The binder, an antibody Fv, covered a largely helical surface of an ACT domain-containing protein from Bacteroidales. Arginines projected from this surface, flanked by hydrophobic patches and a few acidic side chains.

Target sequence: MDKDILFPRSTDASSLMVACRPQDYSASVIARAVEDCGAHVINLNVLASHTSHGDVQVALRIDRRNPVPAARSLRRFGYEVVEIDAPEADDPYAEQARSRANELLRYLEI

Starting design: VH: EVQLVESGGGLVQPGGSLKLSCAASGFILRFSVLHWVRQASGKGLEWVGRILVMGSSTATAYAASMRGRLTISRDDSKNTAFLQMNSLKSDDTAMYYCVIPSEGRGTQWGQGTLVTVSS VL: DIVMTQSPLSLSVTPGEPASISCRSSQSLYLALGTNDLEWYLQKPGQSPQPLIYLASNRYSGVPDRFSGSGSGTDFTLKIIRVEAEDAGTYYCMQDLQLPYTFGQGTRLEIK

Predicted starting complex, target first:
Amino acid sequence: MDKDILFPRSTDASSLMVACRPQDYSASVIARAVEDCGAHVINLNVLASHTSHGDVQVALRIDRRNPVPAARSLRRFGYEVVEIDAPEADDPYAEQARSRANELLRYLEI
Amino acid sequence: EVQLVESGGGLVQPGGSLKLSCAASGFILRFSVLHWVRQASGKGLEWVGRILVMGSSTATAYAASMRGRLTISRDDSKNTAFLQMNSLKSDDTAMYYCVIPSEGRGTQWGQGTLVTVSS
Amino acid sequence: DIVMTQSPLSLSVTPGEPASISCRSSQSLYLALGTNDLEWYLQKPGQSPQPLIYLASNRYSGVPDRFSGSGSGTDFTLKIIRVEAEDAGTYYCMQDLQLPYTFGQGTRLEIK
């Protein structure tokens, strides 16, 4: 399967990584938490690898450049947001937002 | 449209029990995070607890001051949440609200139901 | 628990004049990308609380633009640039960064 078909490039999207216990995983609940903020899920991928504590990791791509409202909603639904990534590349302001998102990831990994 | 209606409040003696209801309409409660918040007369707001669904499990959390005396539950067929309160004390006298946070619609509060604990 | 402290606890303002309410948290409320997980509510007499501000600085839909929130870390401010009679009530800040969610003690705004 071509990566460009599965993961289309877009400057109007952002990414999040969610972690939870296996029994807490639900694609429908995760998608609903994202959509509660008005965003939509573009990709939802359950990673093959788990954390060292056995947690499931879920990679999300959403149709918002700013992932913070979705991250807050996911936390309210009980999920851990372990990583966020804002758009970069052909927009100078996107690179600035990505740099700030990387700072957040450092804090969230405490 | 979206409404939360609390009921089941009333007068109860210290040591007694009471079960409050929060009936939801305009959305499916099972897919929401629901909180209970209380307010003593003329006082501030205090978070009491919450209930949510994660995967196949239901998770609850309670304020330390209320732990061991409360149970939050729901009946999805009635789209209704409940707050069971036991071993009530006079300082549990308050207006009790059910509260649904939402990023898109803003946080929704019911009108509240009054619980009075008095001899 | 994160302790939320508001000041002043009571404020009396002439219509058309500005009002400012402070909220301080015992721990940082920083969440991500310059945002802080702090809410502001207004409770008008005889009503349940209504949301005003989320993530410290964003107005909920339907909230007049005379309300603005600012601040970061542990220090936050709600401002009303021109107070109107309908703004009377008690204002609460709340953190929802971690359980238990906690509220400030409230600031009663009275219109002269």
């Amino acid at each position: 399967m071509d990566k460009d078909i599965l993961f289309p490039r877009s400057t109007d999207a952002s990414s999040l990584m969610v972690a939870c216990r296996p029994q807490d995983y639900s694609a429908s609940v995760i998608a609903r938490a994202v959509e509660d903020c008005g965003a939509h899920v573009i990709n939802l991928n359950v990673l093959a690898s788990h954390t060292s504590h056995g947690d499931v990791q879920v990679a999300l791509r959403i149709d918002r450049r700013n992932p913070v409202p979705a991250a807050r909603s996911l936390r309210r639904f009980g999920y851990e947001v372990v990583e966020i990534d804002a758009p970069e590349a052909d927009d100078p302001y996107a690179e600035q937002a990505r740099s700030r998102a990387n700072e957040l990831l450092r804090y969230l990994e405490i | 449209e979206v409404q939360l209606v609390e009921s089941g409040g009333g007068l109860v003696q210290p040591g007694g029990s009471l079960k409050l209801s929060c009936a939801a309409s305009g959305f499916i409660l099972r897919f929401s995070v629901l909180h209970w918040v209380r307010q003593a007369s003329g006082k501030g707001l205090e978070w009491v607890g919450r209930i949510l669904v994660m995967g196949s499990s239901t998770a609850t959390a309670y304020a330390a001051s209320m732990r061991g005396r409360l149970t939050i539950s729901r009946d999805d067929s009635k789209n209704t949440a409940f707050l069971q309160m036991n071993s009530l004390k006079s300082d549990d006298t308050a207006m009790y609200y059910c509260v649904i946070p939402s990023e898109g619609r803003g946080t929704q509060w019911g009108q509240g139901t009054l619980v009075t604990v008095s001899s | 628990d994160i302790v939320m402290t508001q000041s002043p606890l009571s404020l009396s303002v002439t219509p058309g004049e500005p009002a400012s309410i402070s909220c301080r948290s015992s721990q940082s409320l920083y969440l991500a990308l310059g945002t802080n997980d702090l809410e502001w509510y207004l409770q008008k007499p005889g009503q349940s609380p209504q949301p005003l501000i989320y993530l410290a600085s964003n107005r909920y839909s339907g909230v007049p633009d005379r309300f603005s929130g600012s601040g970061s870390g542990t220090d936050f401010t709600l401002k009303i640039i021109r107070v109107e009679a309908e703004d009377a009530g008690t204002y609460y800040c709340m953190q929802d960064l971690q359980l238990p969610y906690t509220f400030g003690q409230g600031t009663r705004l009275e219109i002269k």

Every structure described here, like every gain, loss or tie, was computed rather than measured. Binder residues carry the prefix H: (heavy chain) or L: (light chain), target residues carry none, and numbering runs sequentially along each chain. Each variant was built on and compared with the template, the best design up to that point.

## Variant 1: H:Met54

Asparagine was put in place of H:Met54, which lay against Asp24, Gly78 and Tyr79. The complex was predicted to form about as readily as before. The amide hydrogen-bonded to the Phe77 backbone, perhaps offsetting lost packing on Gly78.

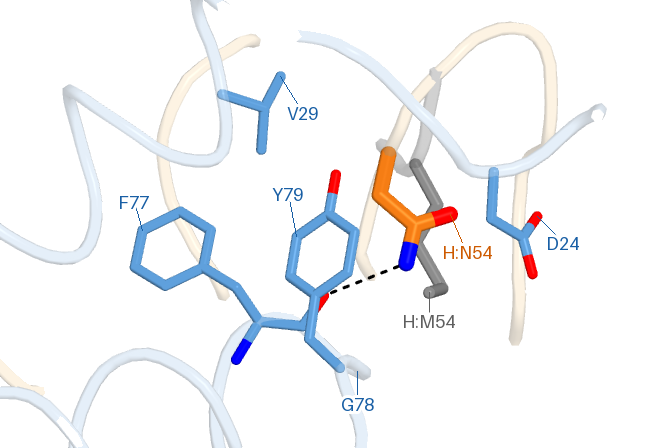
Asparagine (orange) in place of H:Met54 (gray), with target residues including Asp24, Phe77 and Tyr79 in blue. The close-ups each come from a single predicted structure, whose polar contacts are dashed; a bond that most other predictions lack is treated as absent in the text.

## Variant 2: H:Gly104

Arginine took the place of H:Gly104, whose backbone hydrogen-bonded to that of Asp36. Modelling marked this variant as probably tighter, and it became the template. The arginine packed on Cys37 and L:Tyr54 met Arg72. A positive side chain plausibly suited the acidic neighborhood of Glu35 and Asp36.

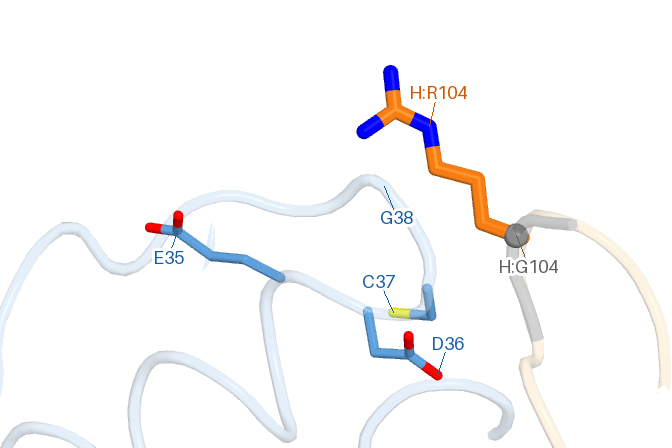
Arginine in place of H:Gly104, beside Glu35, Asp36 and Cys37.

## Variant 3: L:Leu31 and L:Leu33

Isoleucine stood in place of L:Leu31, which touched Arg72 and Arg75, and phenylalanine in place of L:Leu33, which touched Pro67, Val68 and Ile84. Together they diminished predicted binding. The isoleucine left both arginines for Val68, and the phenylalanine exchanged Ile84 for Ala86. Either shift could have been responsible.

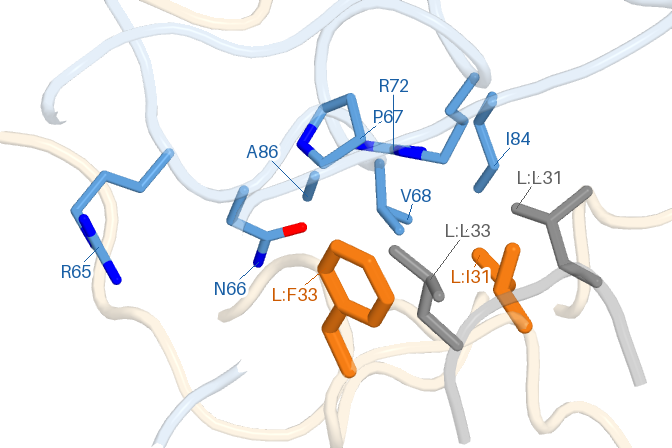
Isoleucine in place of L:Leu31 and phenylalanine in place of L:Leu33, near Val68, Arg72 and Ile84.

## Variant 4: L:Tyr60

Isoleucine was tried in place of L:Tyr60, which only grazed Arg72 and Arg76. Computed affinity fell. The isoleucine made no lasting contact, but so small a difference does not readily explain the decline.

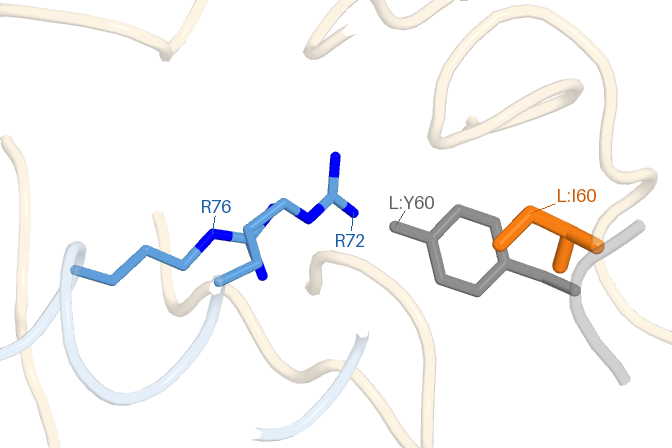
Isoleucine in place of L:Tyr60, near Arg72 and Arg76.

## Variant 5: H:Phe31 and H:Met54

Histidine went in place of H:Phe31, which rested on Arg32, and isoleucine in place of H:Met54, beside Asp24, Gly78 and Tyr79. The modelled hold was firmer, and both changes were kept. Each residue retained its predecessor's partners, while H:Arg104 added packing on Asp36 and Gly38. The loops may have seated better, though neither change was tested alone.

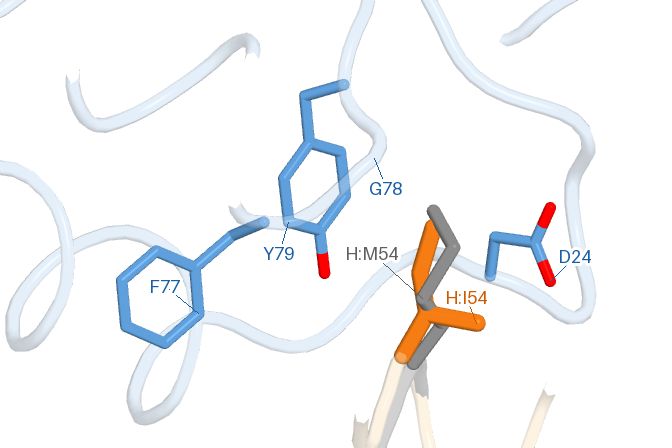
Isoleucine in place of H:Met54, beside Asp24, Gly78 and Tyr79.

## Variant 6: L:Leu33

Arginine was put in place of L:Leu33, which covered Pro67, Val68 and Ile84. The complex was predicted to form far less readily. The arginine reached Asn66 and formed a salt bridge with Glu88, but abandoned Pro67 and Ile84. The new polar bonds apparently could not repay the lost hydrophobic packing.

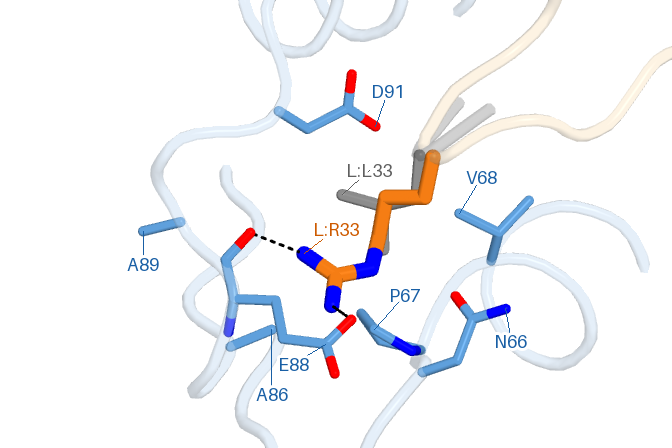
Arginine in place of L:Leu33, near Asn66, Val68 and Glu88, with the old binder laid onto the new pose.

## Variant 7: H:Ser102

Threonine took the place of H:Ser102, then in slight contact with Asp36 and Arg76. Modelling rated the variant as probably much looser and found no reliable binding arrangement. The added methyl group may have crowded the loop, but no contacts were available to check this.

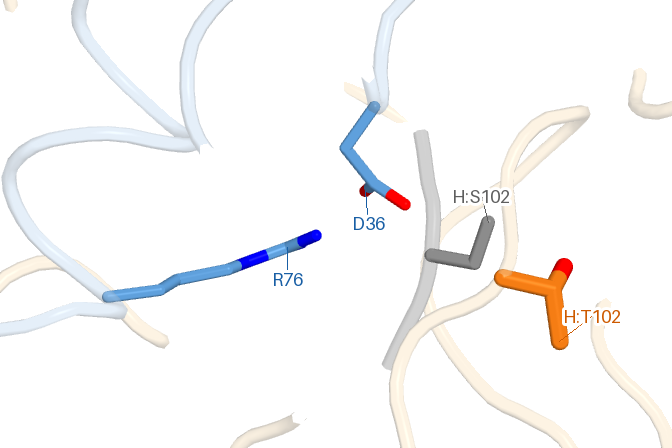
Threonine in place of H:Ser102, near Asp36 and Arg76, with the variant laid onto the earlier pose.

## Variant 8: H:His31 and H:Gly55

Glutamine stood in place of H:His31, on Arg32, and valine in place of H:Gly55, whose backbone bonded to Asp24. The pair greatly diminished predicted binding. Glutamine gained a hydrogen bond to Arg32, but H:Leu52 lost Phe77 and H:Ile54 lost Tyr79. A branched residue replacing flexible glycine may have distorted that loop.

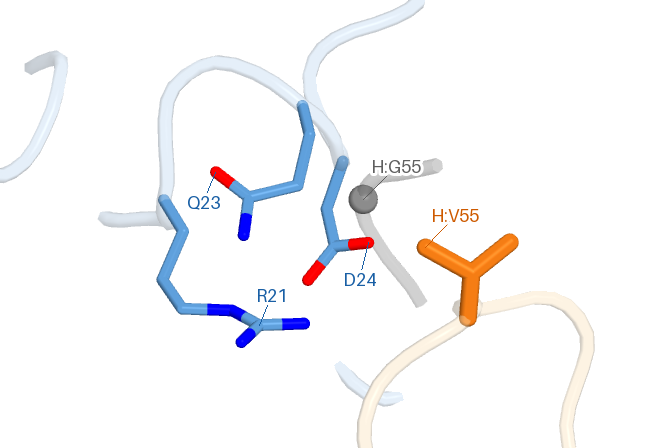
Valine in place of H:Gly55, near Gln23 and Asp24, with the old binder laid onto the new pose.

## Variant 9: H:His31, H:Ile54 and L:Asp37

This variant had aspartate in place of H:His31 (on Arg32), glutamine in place of H:Ile54 (on Asp24, Gly78 and Tyr79) and glutamate in place of L:Asp37 (paired with Arg72). Computed affinity dropped sharply. Aspartate formed a salt bridge with Arg32, and glutamate paired with Arg75 instead of Arg72. Glutamine withdrew from the isoleucine's patch, a possible cause that was not isolated.

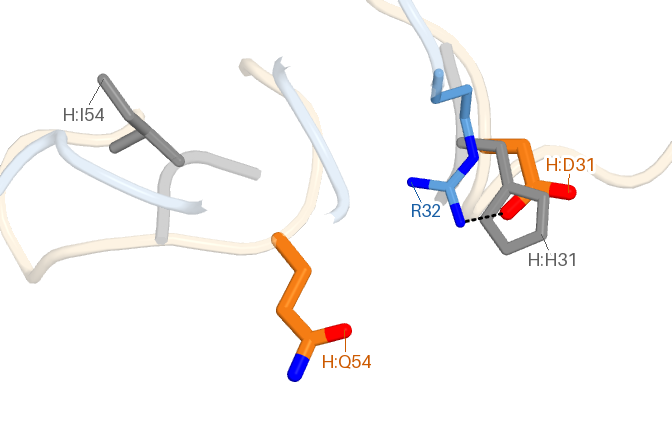
Aspartate in place of H:His31 and glutamine in place of H:Ile54, shown with Arg32 and the old binder laid onto the new pose.

## Variant 10: H:Pro101, H:Arg105 and L:Leu31

Phenylalanine went in place of both H:Pro101 (on Arg76) and L:Leu31 (on Arg72 and Arg75), and tyrosine in place of H:Arg105 (no stable contact). The modelled hold was firmer, and all three changes entered the template. L:Phe31 spread across Val68, Ala71, Arg72, Arg75 and Ile84, the H:Phe101 backbone bonded to Arg76, and H:Tyr105 stayed clear. Aromatic rings stack well on arginines, so either phenylalanine could have helped.

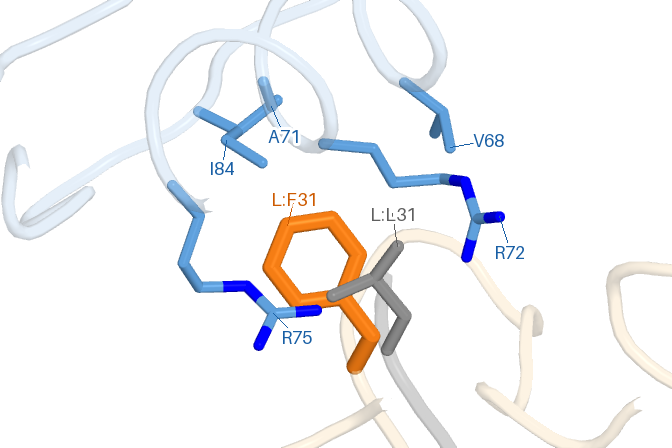
Phenylalanine in place of L:Leu31, among Val68, Ala71, Arg72, Arg75 and Ile84.

## Variant 11: H:Ser102, L:Leu33 and L:Asp37

Threonine was put in place of H:Ser102 (now bonded to Asp36), valine in place of L:Leu33 (on Pro67, Val68 and Ile84) and proline in place of L:Asp37 (bridging Arg72 and Arg75). The complex was predicted to form less readily. The hydrogen bond and salt bridges disappeared, and the shorter valine reached only Val68. Each loss may have contributed.

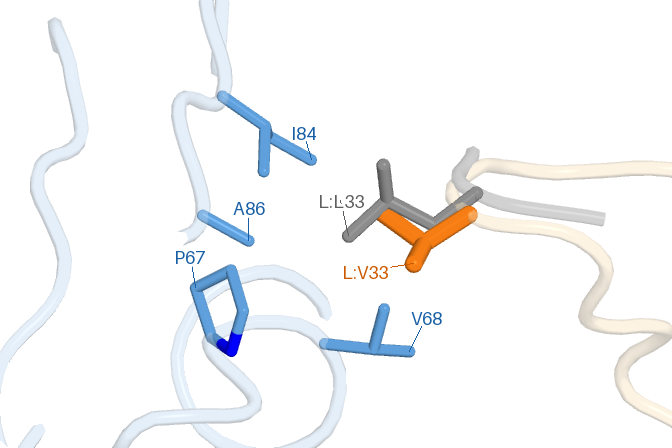
Valine in place of L:Leu33, near Pro67, Val68 and Ile84.

## Variant 12: H:Ile54 and L:Leu55

Leucine took the place of H:Ile54 (on Asp24, Gly78 and Tyr79), and isoleucine that of L:Leu55 (on Arg72). Predicted binding was probably indistinguishable from that of the template, which was retained. Both isomers kept the same partners, suggesting that branching mattered little here.

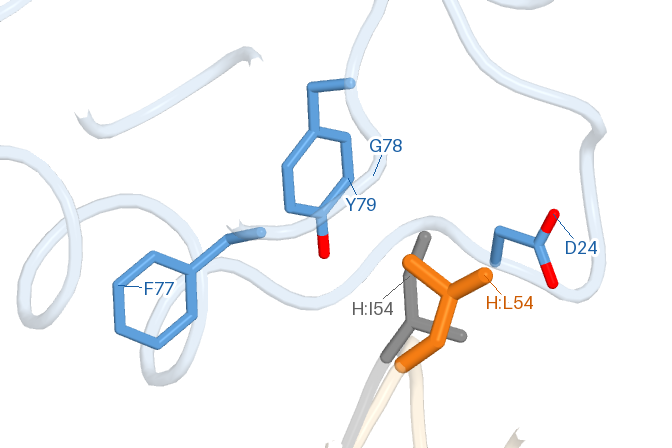
Leucine in place of H:Ile54, beside Asp24, Gly78 and Tyr79.

## Variant 13: H:Val33, H:Ser56 and H:Glu103

Threonine stood in place of both H:Val33 (on Phe77) and H:Ser56 (brushing Gln23), and arginine in place of H:Glu103 (bridging Arg72 and Arg76). These changes greatly diminished predicted binding. The threonines preserved the old contacts, whereas the arginine lost both salt bridges. Positive charge facing the target's arginines was the likeliest cause.

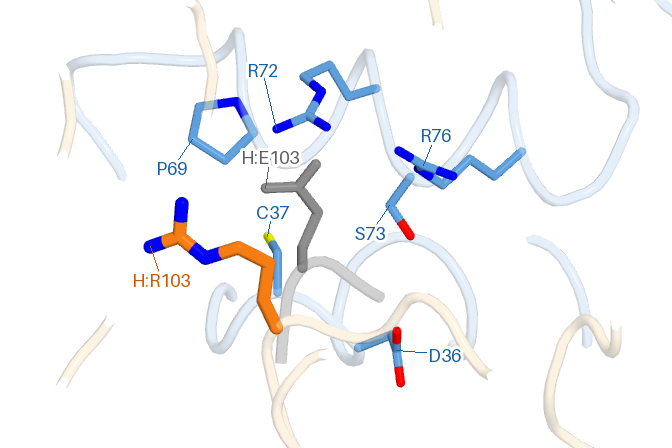
Arginine in place of H:Glu103, near Cys37, Arg72 and Arg76.

## Variant 14: H:His31 and L:Leu97

Tyrosine was tried in place of both H:His31, on Arg32, and L:Leu97, whose backbone bonded to Arg75. Computed affinity stayed about level, and the template stood. Both contacts survived, presumably because one ring could substitute for another and the backbone bond needed no particular side chain.

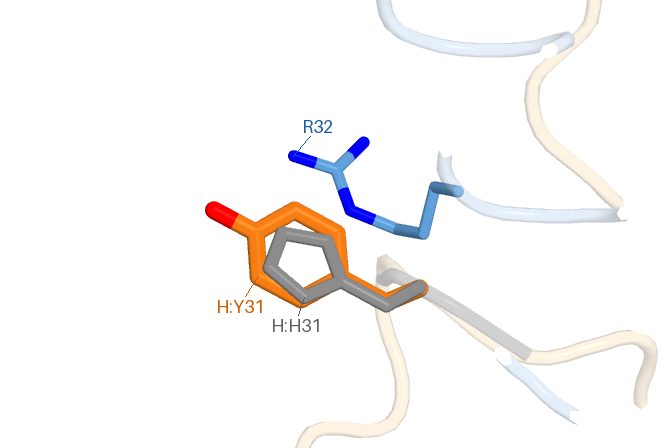
Tyrosine in place of H:His31, beside Arg32.

## Variant 15: L:Phe31 and L:Asp37

Arginine went in place of both L:Phe31, on the patch around Ala71, and L:Asp37, which bridged Arg72 and Arg75. The modelled hold was far looser, and no dependable pose emerged. Repulsion from the target's arginines offered a plausible explanation.

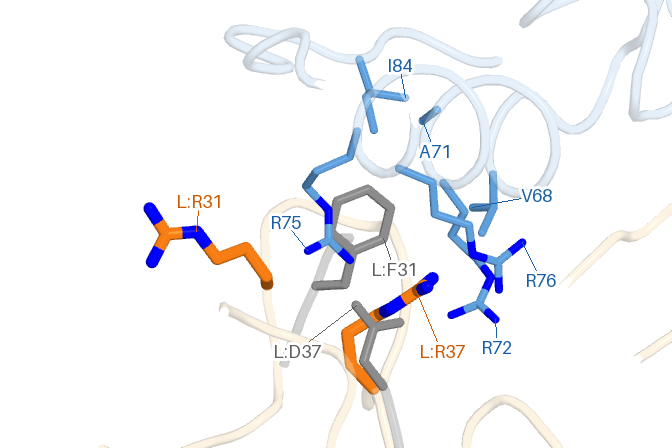
Arginines in place of L:Phe31 and L:Asp37, near Arg72, Arg75 and Arg76, with the variant laid onto the earlier pose.

## Variant 16: H:His31, H:Phe101 and L:Thr35

Aspartate was put in place of H:His31 (on Arg32), proline in place of H:Phe101 (packed and bonded to Arg76) and valine in place of L:Thr35 (on Val68). The complex was predicted to form far less readily. Aspartate again paired with Arg32 and valine kept Val68, but proline lost the backbone bond. H:Ser102 and H:Arg104 also lost bonds to Asp36, and L:Asp96 its bridge to Arg76, suggesting a wider disturbance.

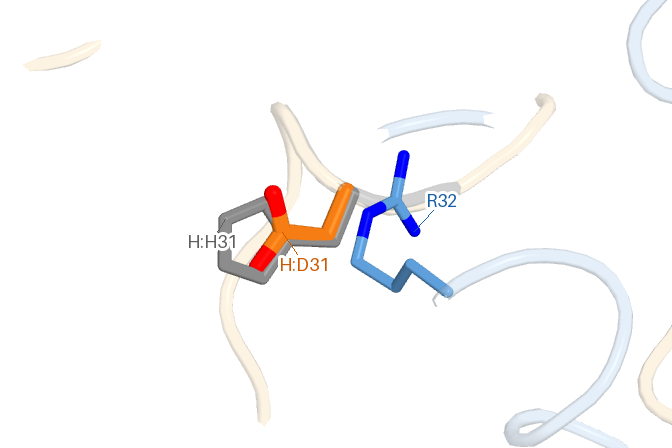
Aspartate in place of H:His31, beside Arg32.

## Variant 17: H:Val53 and L:Asp37

Phenylalanine took the place of H:Val53, which skimmed Val29 and Phe77, and glutamate that of L:Asp37, which bridged Arg72 and Arg75. Modelling marked the variant as probably tighter, and both changes were kept. The ring settled on Val29, while glutamate packed on both arginines and retained its salt bridges. Either gain could have mattered, especially since glutamate had not rescued variant 9.

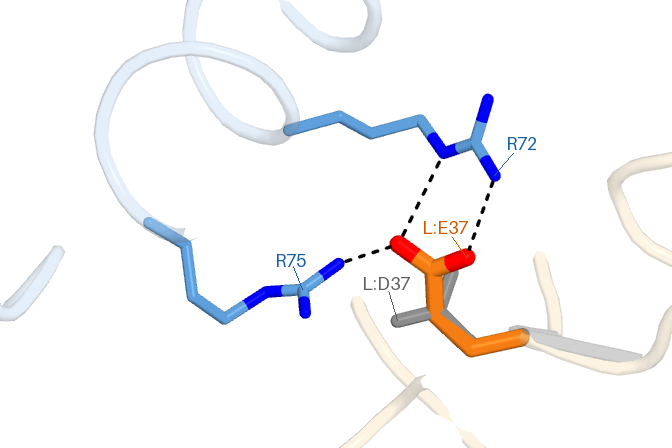
Glutamate in place of L:Asp37, beside Arg72 and Arg75.

## The resulting design

Variant 17 was the best overall, with a confidently modelled interface and predicted binding far above that of the start. It had acquired H:His31, H:Phe53, H:Ile54, H:Phe101, H:Arg104, H:Tyr105, L:Phe31 and L:Glu37.

Final design: VH: EVQLVESGGGLVQPGGSLKLSCAASGFILRHSVLHWVRQASGKGLEWVGRILFIGSSTATAYAASMRGRLTISRDDSKNTAFLQMNSLKSDDTAMYYCVIFSERYGTQWGQGTLVTVSS VL: DIVMTQSPLSLSVTPGEPASISCRSSQSLYFALGTNELEWYLQKPGQSPQPLIYLASNRYSGVPDRFSGSGSGTDFTLKIIRVEAEDAGTYYCMQDLQLPYTFGQGTRLEIK

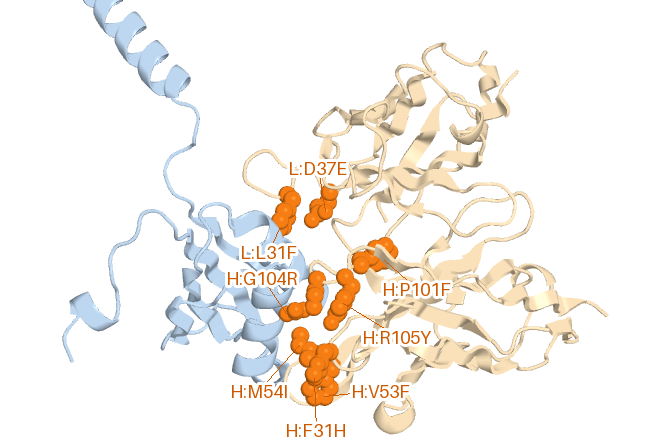
The final complex, with the target pale blue, the binder pale orange and side chains that differ from the start as orange spheres.

The predictions favored meeting Arg72, Arg75 and Arg76 with acidic side chains at H:103, L:37, L:39 and L:96, and meeting Asp36 with arginine at H:104. Around this charged center they favored hydrophobic packing: phenylalanine at L:31, leucine at L:33 over Pro67, Val68 and Ile84, and nonpolar residues at H:33, H:52 and H:53 against Phe77 and Val29. H:54 accepted several side chains, and H:31 accepted several rings.

The predictions disfavored arginine at L:33, threonine at H:102 and isoleucine at L:60. With less certainty, because the changes came in groups, they also argued against positive charge facing the arginine cluster, aspartate at H:31, valine at H:55, and giving up broad packing for an isolated salt bridge.